# Designing a minibinder against a bacterial DUF2750 protein

An arginine stands on a helix of this bacterial DUF2750 domain-containing protein, next to a tryptophan and near an exposed strand. Together they form the site for an 80-residue minibinder. All structures and binding effects described here are computed, and none is measured.

Target sequence: MLLDRATCDANHRRFIERVVEKEMVWYLSHPAGVANSVSNDDEETTVLMFWSDRAYATRARSNGFEDYEETSMDLFDFLFRWLPGMSEDGVLAGTNWTGDLIGVECDPFELREEIESEMPVELQQNHKDRYDALNK

Starting binder: MKIKKVTVYDKDGNEKESVDFAPIKGRRRFSFVKFSPDWPVGDYKLIVEDEDGERKEFTLPYDYSFAFISLKKILKLFEQ

Structure prediction before any mutation:
């Protein structure tokens, strides 16, 4: 149990660091949706899975998601278009889950705050400018 | 009742997306209709068809503030 928690926490921290660095988030897409799992705390709660690297998504794809495709989105779309919708639907985010679908489960707004706290000022300003441009 | 298909049209009647929600093999899917950031702001028309062939039309304003509308939300609209 201690090793599994430490691995999940390390994977989560790596997710935060790398999505800020690469400005890109990977997931498993289908024309009608995305791959999901269920919360360890509540079997009625859906968890949508996201990865910092394509290879991590490929590992999960090989474990029962073969009909899906590794797909990326830019970090702005993730933070401002996906996470708010996930919050509205009451679904959680799983960050860098292993191929066995084990990892940290995040509230969408808390995840956005955590990612934004790691962003350099220049990236924060870029996102603010993009957001303001959409609202004009 | 289950939703079989959703088709999205823009304000000019152009088809932007058509999604079939047929069951898939393997692991589960969170089902939705994706709205592209490339689509212009405006009202979109959703034609929603259930498994029995009944169709209903809904208008959904789009302004970049969301990436998708989930099948769960679409079903709630259909059952009103």
């Amino acid at each position: 149990m201690l090793l599994d928690r430490a691995t999940c926490d390390a994977n989560h921290r790596r997710f935060i660091e790398r999505v800020v660095e690469k400005e890109m988030v990977w997931y498993l897409s289908h024309p009608a949706g995305v791959a999901n799992s269920v919360s360890n705390d509540d079997e009625e709660t859906t968890v949508l899975m996201f990865w910092s690297d394509r290879a991590y998504a490929t590992r999960a794809r090989s474990n029962g998601f073969e009909d899906y495709e590794e797909t990326s989105m830019d970090l702005f779309d993730f933070l401002f278009r996906w996470l708010p919708g996930m919050s509205e639907d009451g679904v959680l985010a799983g960050t860098n889950w292993t191929g066995d679908l084990i990892g940290v489960e995040c509230d969408p707004f808390e995840l956005r705050e955590e990612i934004e706290s790691e962003m350099p000022v220049e990236l924060q300003q870029n996102h603010k400018d993009r957001y303001d441009a959409l609202n004009k | 009742m289950k939703i079989k298909k959703v088709t999205v049209y823009d304000k000019d009647g152009n088809e932007k997306e058509s999604v079939d929600f047929a069951p898939i093999k393997g692991r589960r899917r969170f089902s939705f209709v994706k709205f592209s950031p490339d689509w212009p702001v405006g009202d979109y028309k959703l034609i929603v068809e259930d498994e029995d062939g009944e169709r209903k039309e809904f208008t959904l304003p789009y302004d970049y503030s969301f990436a998708f509308i989930s099948l769960k939300k679409i079903l709630k609209l259909f059952e009103q």

Every change is made in the binder, and each variant is compared with the parent sequence, the best design up to that point.

## G to D at position 26

What does an acid do in place of a loop glycine?

Prediction: The change is computed to be favorable and is kept. The glycine grazes target G64, while the aspartate has no steady partner. Nearby, binder R28 gains a backbone hydrogen bond with target N36, and binder R27 loses contacts with target G64 and L101. Aspartate is less flexible than glycine, so it may act by reshaping the loop.

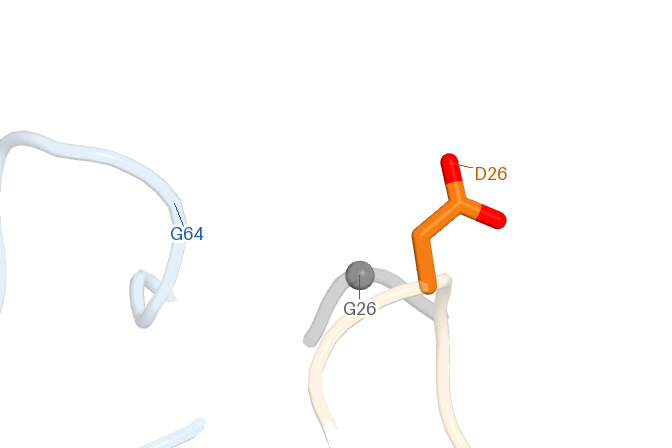
G to D at position 26 near target G64, with the old side chain gray, the new one orange and target residues blue. Dashes in these pictures mark polar contacts in a single prediction; the description keeps to bonds found in a majority of the models.

## R to T at position 28, F to Q at position 68

How do smaller polar residues fare in a loop and a strand?

Prediction: The pair is predicted to be very harmful, and no reliable bound structure emerges. In the parent sequence, R28 hydrogen bonds through its backbone to target N36 and Y68, while F68 rests on target W82, G85 and M86. Glutamine may cover that greasy patch poorly, though either change could be responsible.

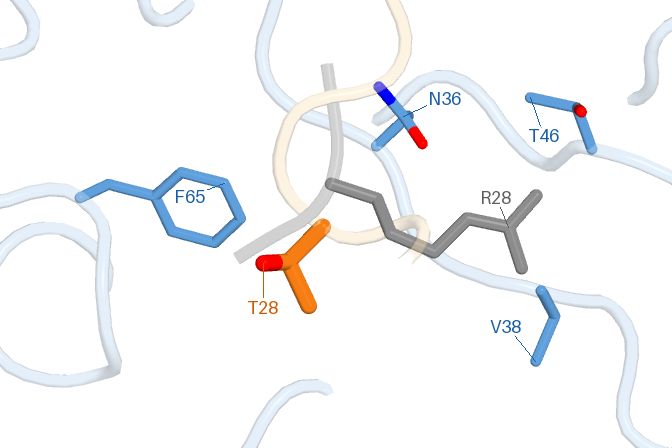
R to T at position 28, with target N36, V38, T46 and F65.

## D to V at position 20, K to N at position 34

What follows when two strand positions lose their charges?

Prediction: This variant is computed to be strongly unfavorable. Position 20 loses a faint touch on target A32, and position 34 its hydrogen bond to target Y27. Binder R29, F30 and F68 also shed some packing. The interface appears to loosen, but the contacts do not reveal why.

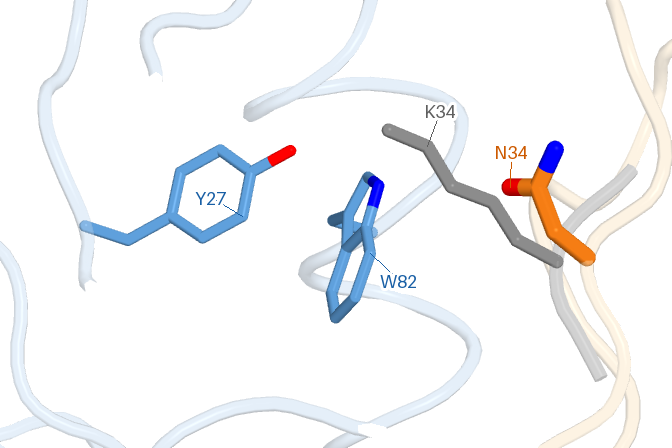
K to N at position 34, with target Y27 and W82.

## R to Y at position 29, F to D at position 30, A to S at position 67

Can the binder trade one ring for another and add polar groups?

Prediction: The combination is predicted to be severely harmful, leaving no trustworthy binding arrangement. In the parent sequence, R29 lies on target H30, A32 and G33, and A67 on target R81 and W82. Binder F30 nestles among target V34, L48, D89 and V91. Placing an acid among hydrophobic groups and beside another acid is a plausible cause, though it is not tested alone.

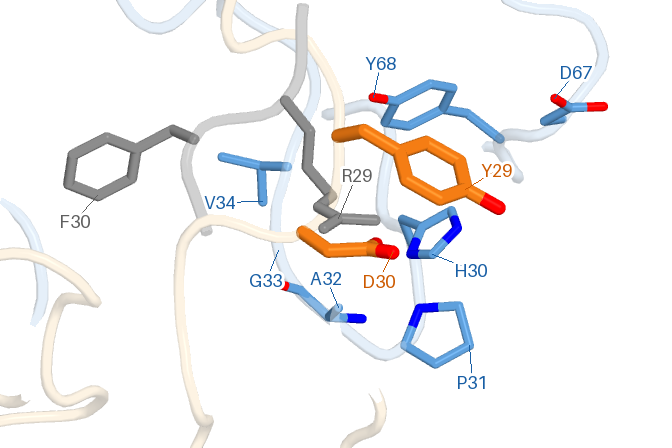
F to D at position 30 and R to Y at position 29, laid onto the earlier design's pose, with target H30 through V34, D67 and Y68.

## R to Y at position 28, R to E at position 29, Y to F at position 64

What happens without two adjacent arginines and a loop hydroxyl?

Prediction: Together, the changes are computed to be highly unfavorable. The new Y28 leans on target H30 and Y68, but the backbone bond to target N36 disappears. Binder E29 makes only glancing contacts, and F64 keeps target L134 while losing its bond to R81. Binder F30 also loses its backbone pairing with target V34, suggesting that the strands separate.

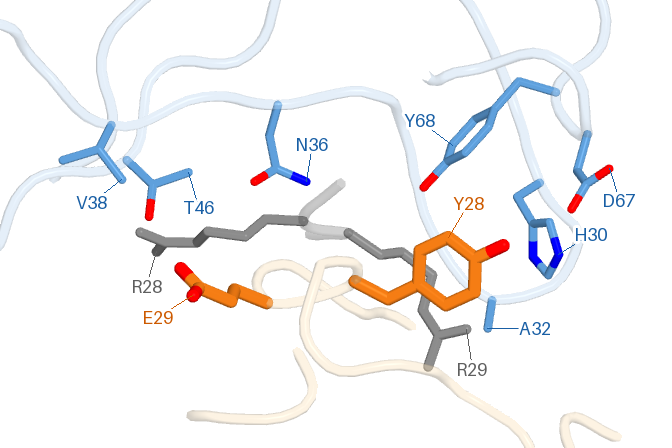
R to Y at position 28 and R to E at position 29, with target residues including H30, N36 and Y68.

## R to L at position 29, F to Y at position 68

How does the binder respond when one strand gains a leucine and another a hydroxyl?

Prediction: The pair is predicted to be helpful and joins the parent sequence. Leucine keeps the arginine's contacts and also reaches target V34 and Y68, a largely nonpolar surface that plausibly suits it. The binder's Y68 stays on target W82 and adds hydrogen bonds to target D89 and the backbone of G85 and M86. Binder D26 now bonds to target Y68. Either change could supply the gain.

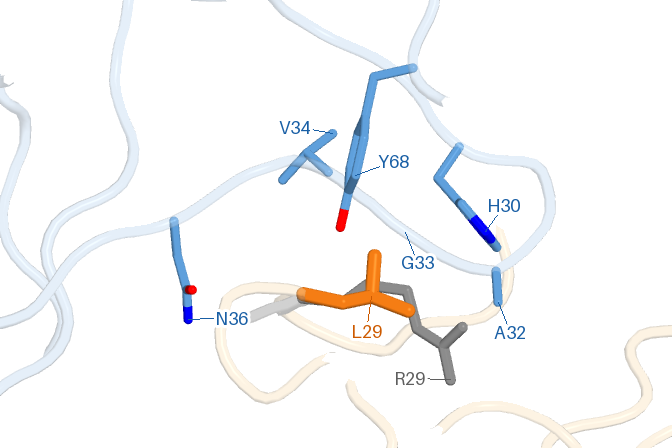
R to L at position 29, with target H30, A32, G33, V34, N36 and Y68.

## L to A at position 29, P to A at position 37

What do alanines do at these strand and loop positions?

Prediction: The result is computed to be strongly unfavorable. A29 retains the backbone bond to target N36 but none of leucine's packing, and A37 only brushes target R81, where proline rested. Binder D26 and R28 lose hydrogen bonds too. A methyl group is probably too small at position 29, although losing the rigid proline may contribute.

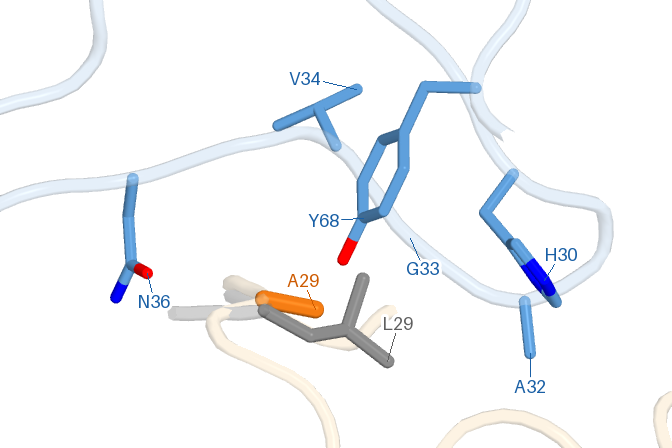
L to A at position 29, with target H30, A32, G33, V34, N36 and Y68.

## F to M at position 32, Y to K at position 64, S to K at position 65

How do a strand methionine and two loop lysines fare?

Prediction: This set is computed to be favorable and is carried forward. M32 preserves the backbone pairing with target A32 and the packing on target G33, V34 and W82. K64 keeps the tyrosine's contacts with target R81 and L134. K65 reaches target Y131 and L134, perhaps because it is longer than serine. Binder K34 switches from target Y27 to the backbone of H30 and G33. No single change can be credited.

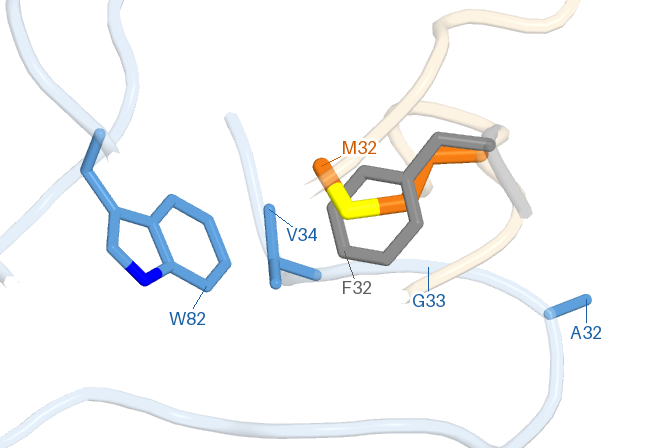
F to M at position 32, with target A32, G33, V34 and W82.

## I to V at position 24, R to N at position 28, K to E at position 34

What comes of shortening two loop residues and reversing a strand charge?

Prediction: The trio is predicted to be harmless, with no clear gain, so the parent sequence stands. V24 leaves target H30. N28 drops the bonds to target N63, G64 and Y68 but keeps the backbone pairing with N36. E34 exchanges lysine's hydrogen bonds for packing on target W82. The lost contacts seem dispensable in this combination.

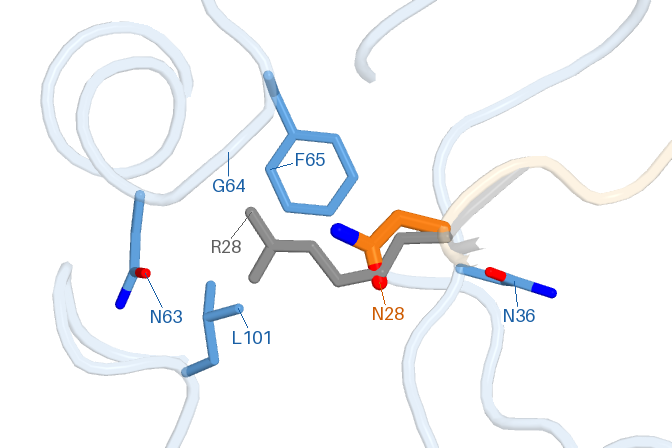
R to N at position 28, with target N36, N63, G64, F65 and L101.

## L to W at position 29

What does the largest side chain do on this strand?

Prediction: Tryptophan is predicted to be harmful. It touches the same target residues as leucine, while neighboring binder F30 loses its packing on target V34 and gains a backbone bond to N36. The bulky ring may nudge the strand out of its best fit.

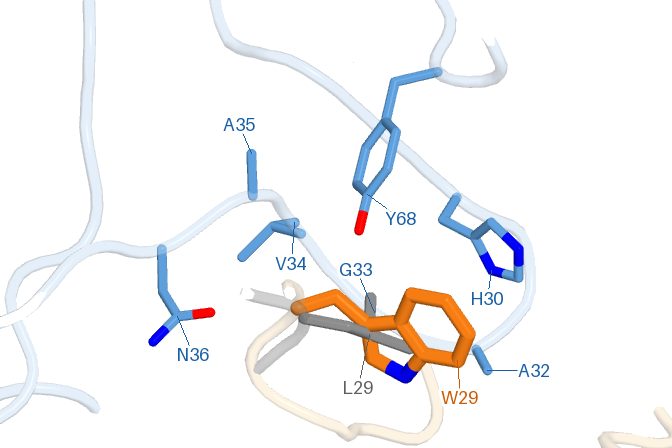
L to W at position 29, with target H30, A32 through N36, and Y68.

## R to N at position 27

What if this loop arginine becomes a neutral amide?

Prediction: The change is computed to be neutral and is not adopted. Both residues only skim target N36, which probably leaves the side chain little to contribute.

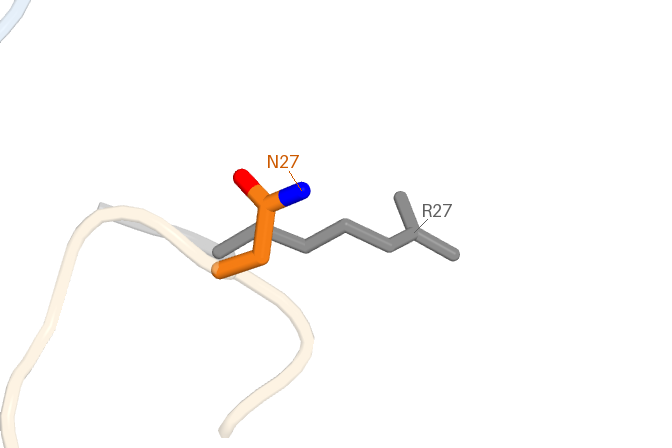
R to N at position 27, with no target residue close enough to be drawn.

## L to F at position 29, K to E at position 34

How does a phenyl ring fare alongside the charge reversal?

Prediction: This pairing is computed to be unfavorable. F29 misses target V34, binder F30 loses target T46, and E34 gives up lysine's bonds to target H30 and G33. Since E34 was tolerated in another combination, the ring is the likelier cause.

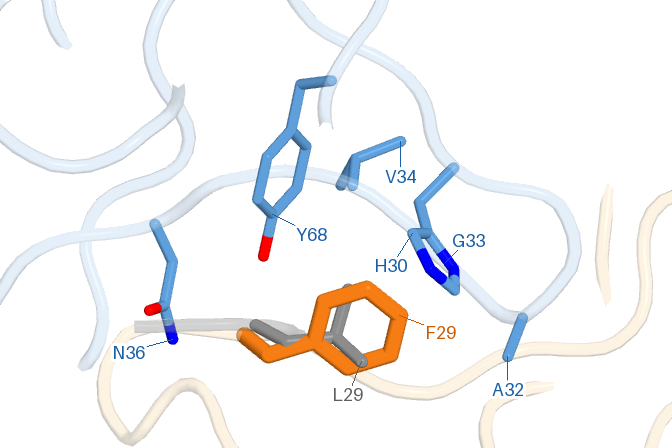
L to F at position 29, with target H30, A32, G33, V34, N36 and Y68.

## F to W at position 30, S to V at position 31, K to I at position 34

What do a larger ring and two branched residues bring to this strand?

Prediction: The variant is predicted to be harmful. W30 keeps phenylalanine's partners, and V31, like serine, hardly meets the target. I34 rests on target W82 but cannot make lysine's side-chain hydrogen bonds, and binder F21 leaves target A32. These shifts do not single out a cause.

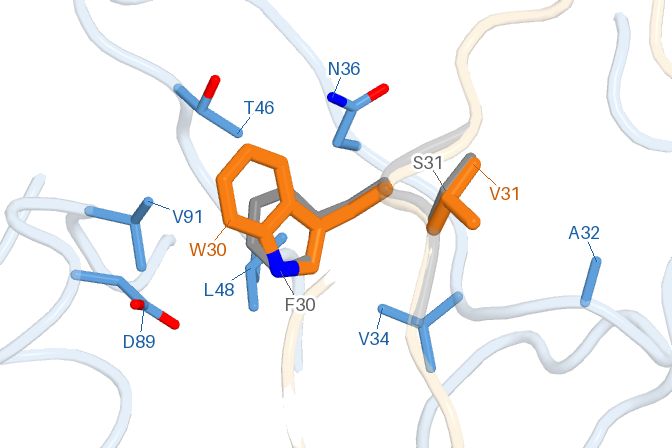
F to W at position 30 and S to V at position 31, with target residues including V34, L48, D89 and V91.

## L to M at position 29, F to Q at position 66, A to I at position 67

How does a flexible strand residue combine with a remodeled loop?

Prediction: These changes are computed to be unfavorable. M29 loses target V34. Q66 bonds to the backbone of target R81, replacing a bond from the binder's own backbone, and I67 keeps alanine's contacts. Binder F35 and P37 both lose target R81, so the altered loop may disturb the fit around that arginine.

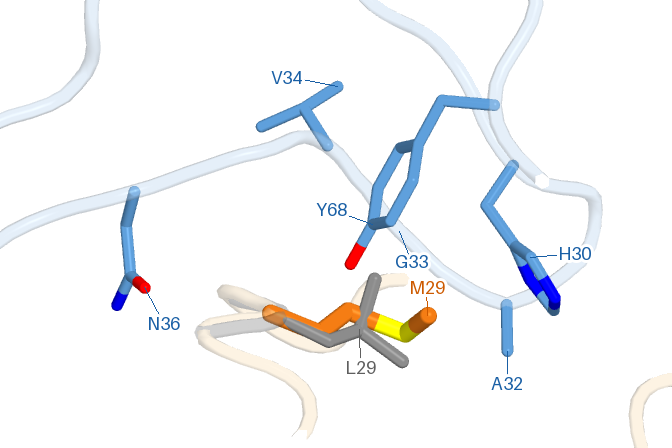
L to M at position 29, with target H30, A32, G33, V34, N36 and Y68.

## F to M at position 35

What happens when this loop ring becomes a flexible chain?

Prediction: Methionine is predicted to be harmless but no improvement, and is set aside. Both residues bond to target R81 through their backbone, which likely explains the tolerance.

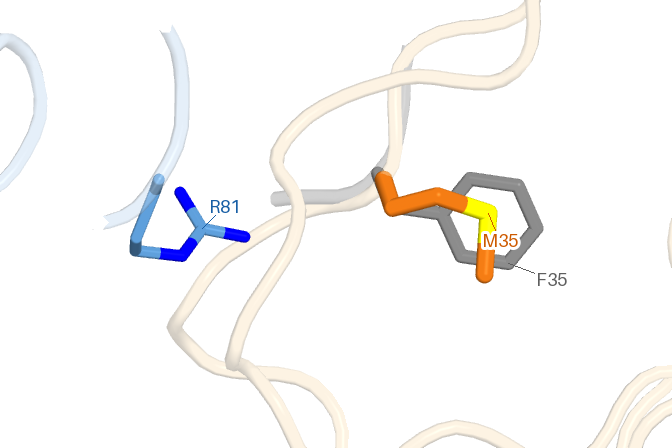
F to M at position 35, with target R81.

## S to A at position 36, K to Y at position 73

What follows from removing a loop hydroxyl and a helix charge?

Prediction: The pair is computed to be neutral, leaving the parent sequence unchanged. Position 36 still grazes target R81, while Y73 forfeits lysine's salt bridge with target E88. That bridge appears to add little, perhaps because water competes for the charges.

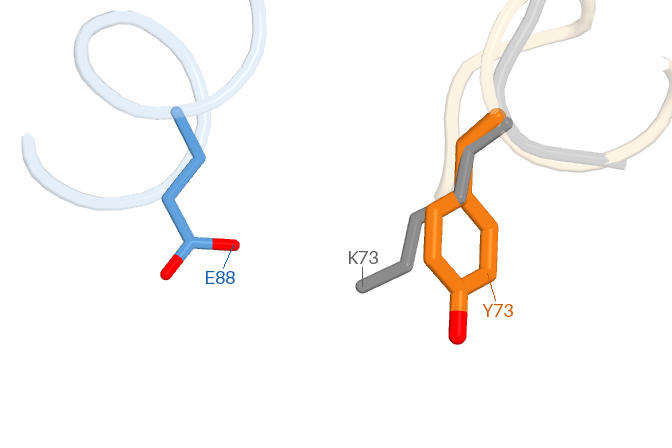
K to Y at position 73, with target E88.

## What this target asks of a binder

The best design carries D26, L29, M32, K64, K65 and Y68. It is predicted to bind far better than the starting design, with a confidently modeled interface.

Final binder: MKIKKVTVYDKDGNEKESVDFAPIKDRRLFSMVKFSPDWPVGDYKLIVEDEDGERKEFTLPYDKKFAYISLKKILKLFEQ

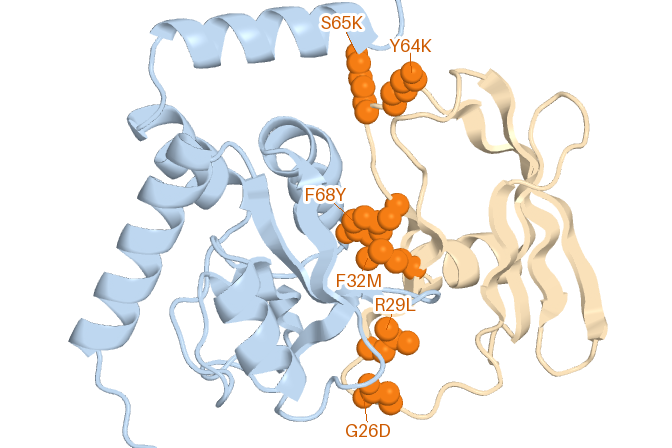
The whole final complex, with the target pale blue, the binder pale orange and side chains that differ from the start as orange spheres.

The predictions favor backbone pairing of binder positions 28, 30 and 32 with target N36, V34 and A32, with aspartate preferred to glycine in the preceding loop at 26. Along this stretch, they favor a medium-sized, branched hydrophobe at 29, phenylalanine at 30 against target L48 and V91, and methionine at 32 against target W82.

On the target's helices, the favored design has a tyrosine at 68 that both packs and hydrogen bonds, and a lysine at 65 reaching target Y131 and L134. Binder positions 35, 64, 66 and 67 hold target R81 through their backbones. Positions 27, 35 and 73 tolerate the replacements tried.

The predictions argue against tryptophan at 29. Less directly, since these came with other changes, they also discourage small, acidic or other aromatic residues there, an acid at 30, and losing the ring at 68.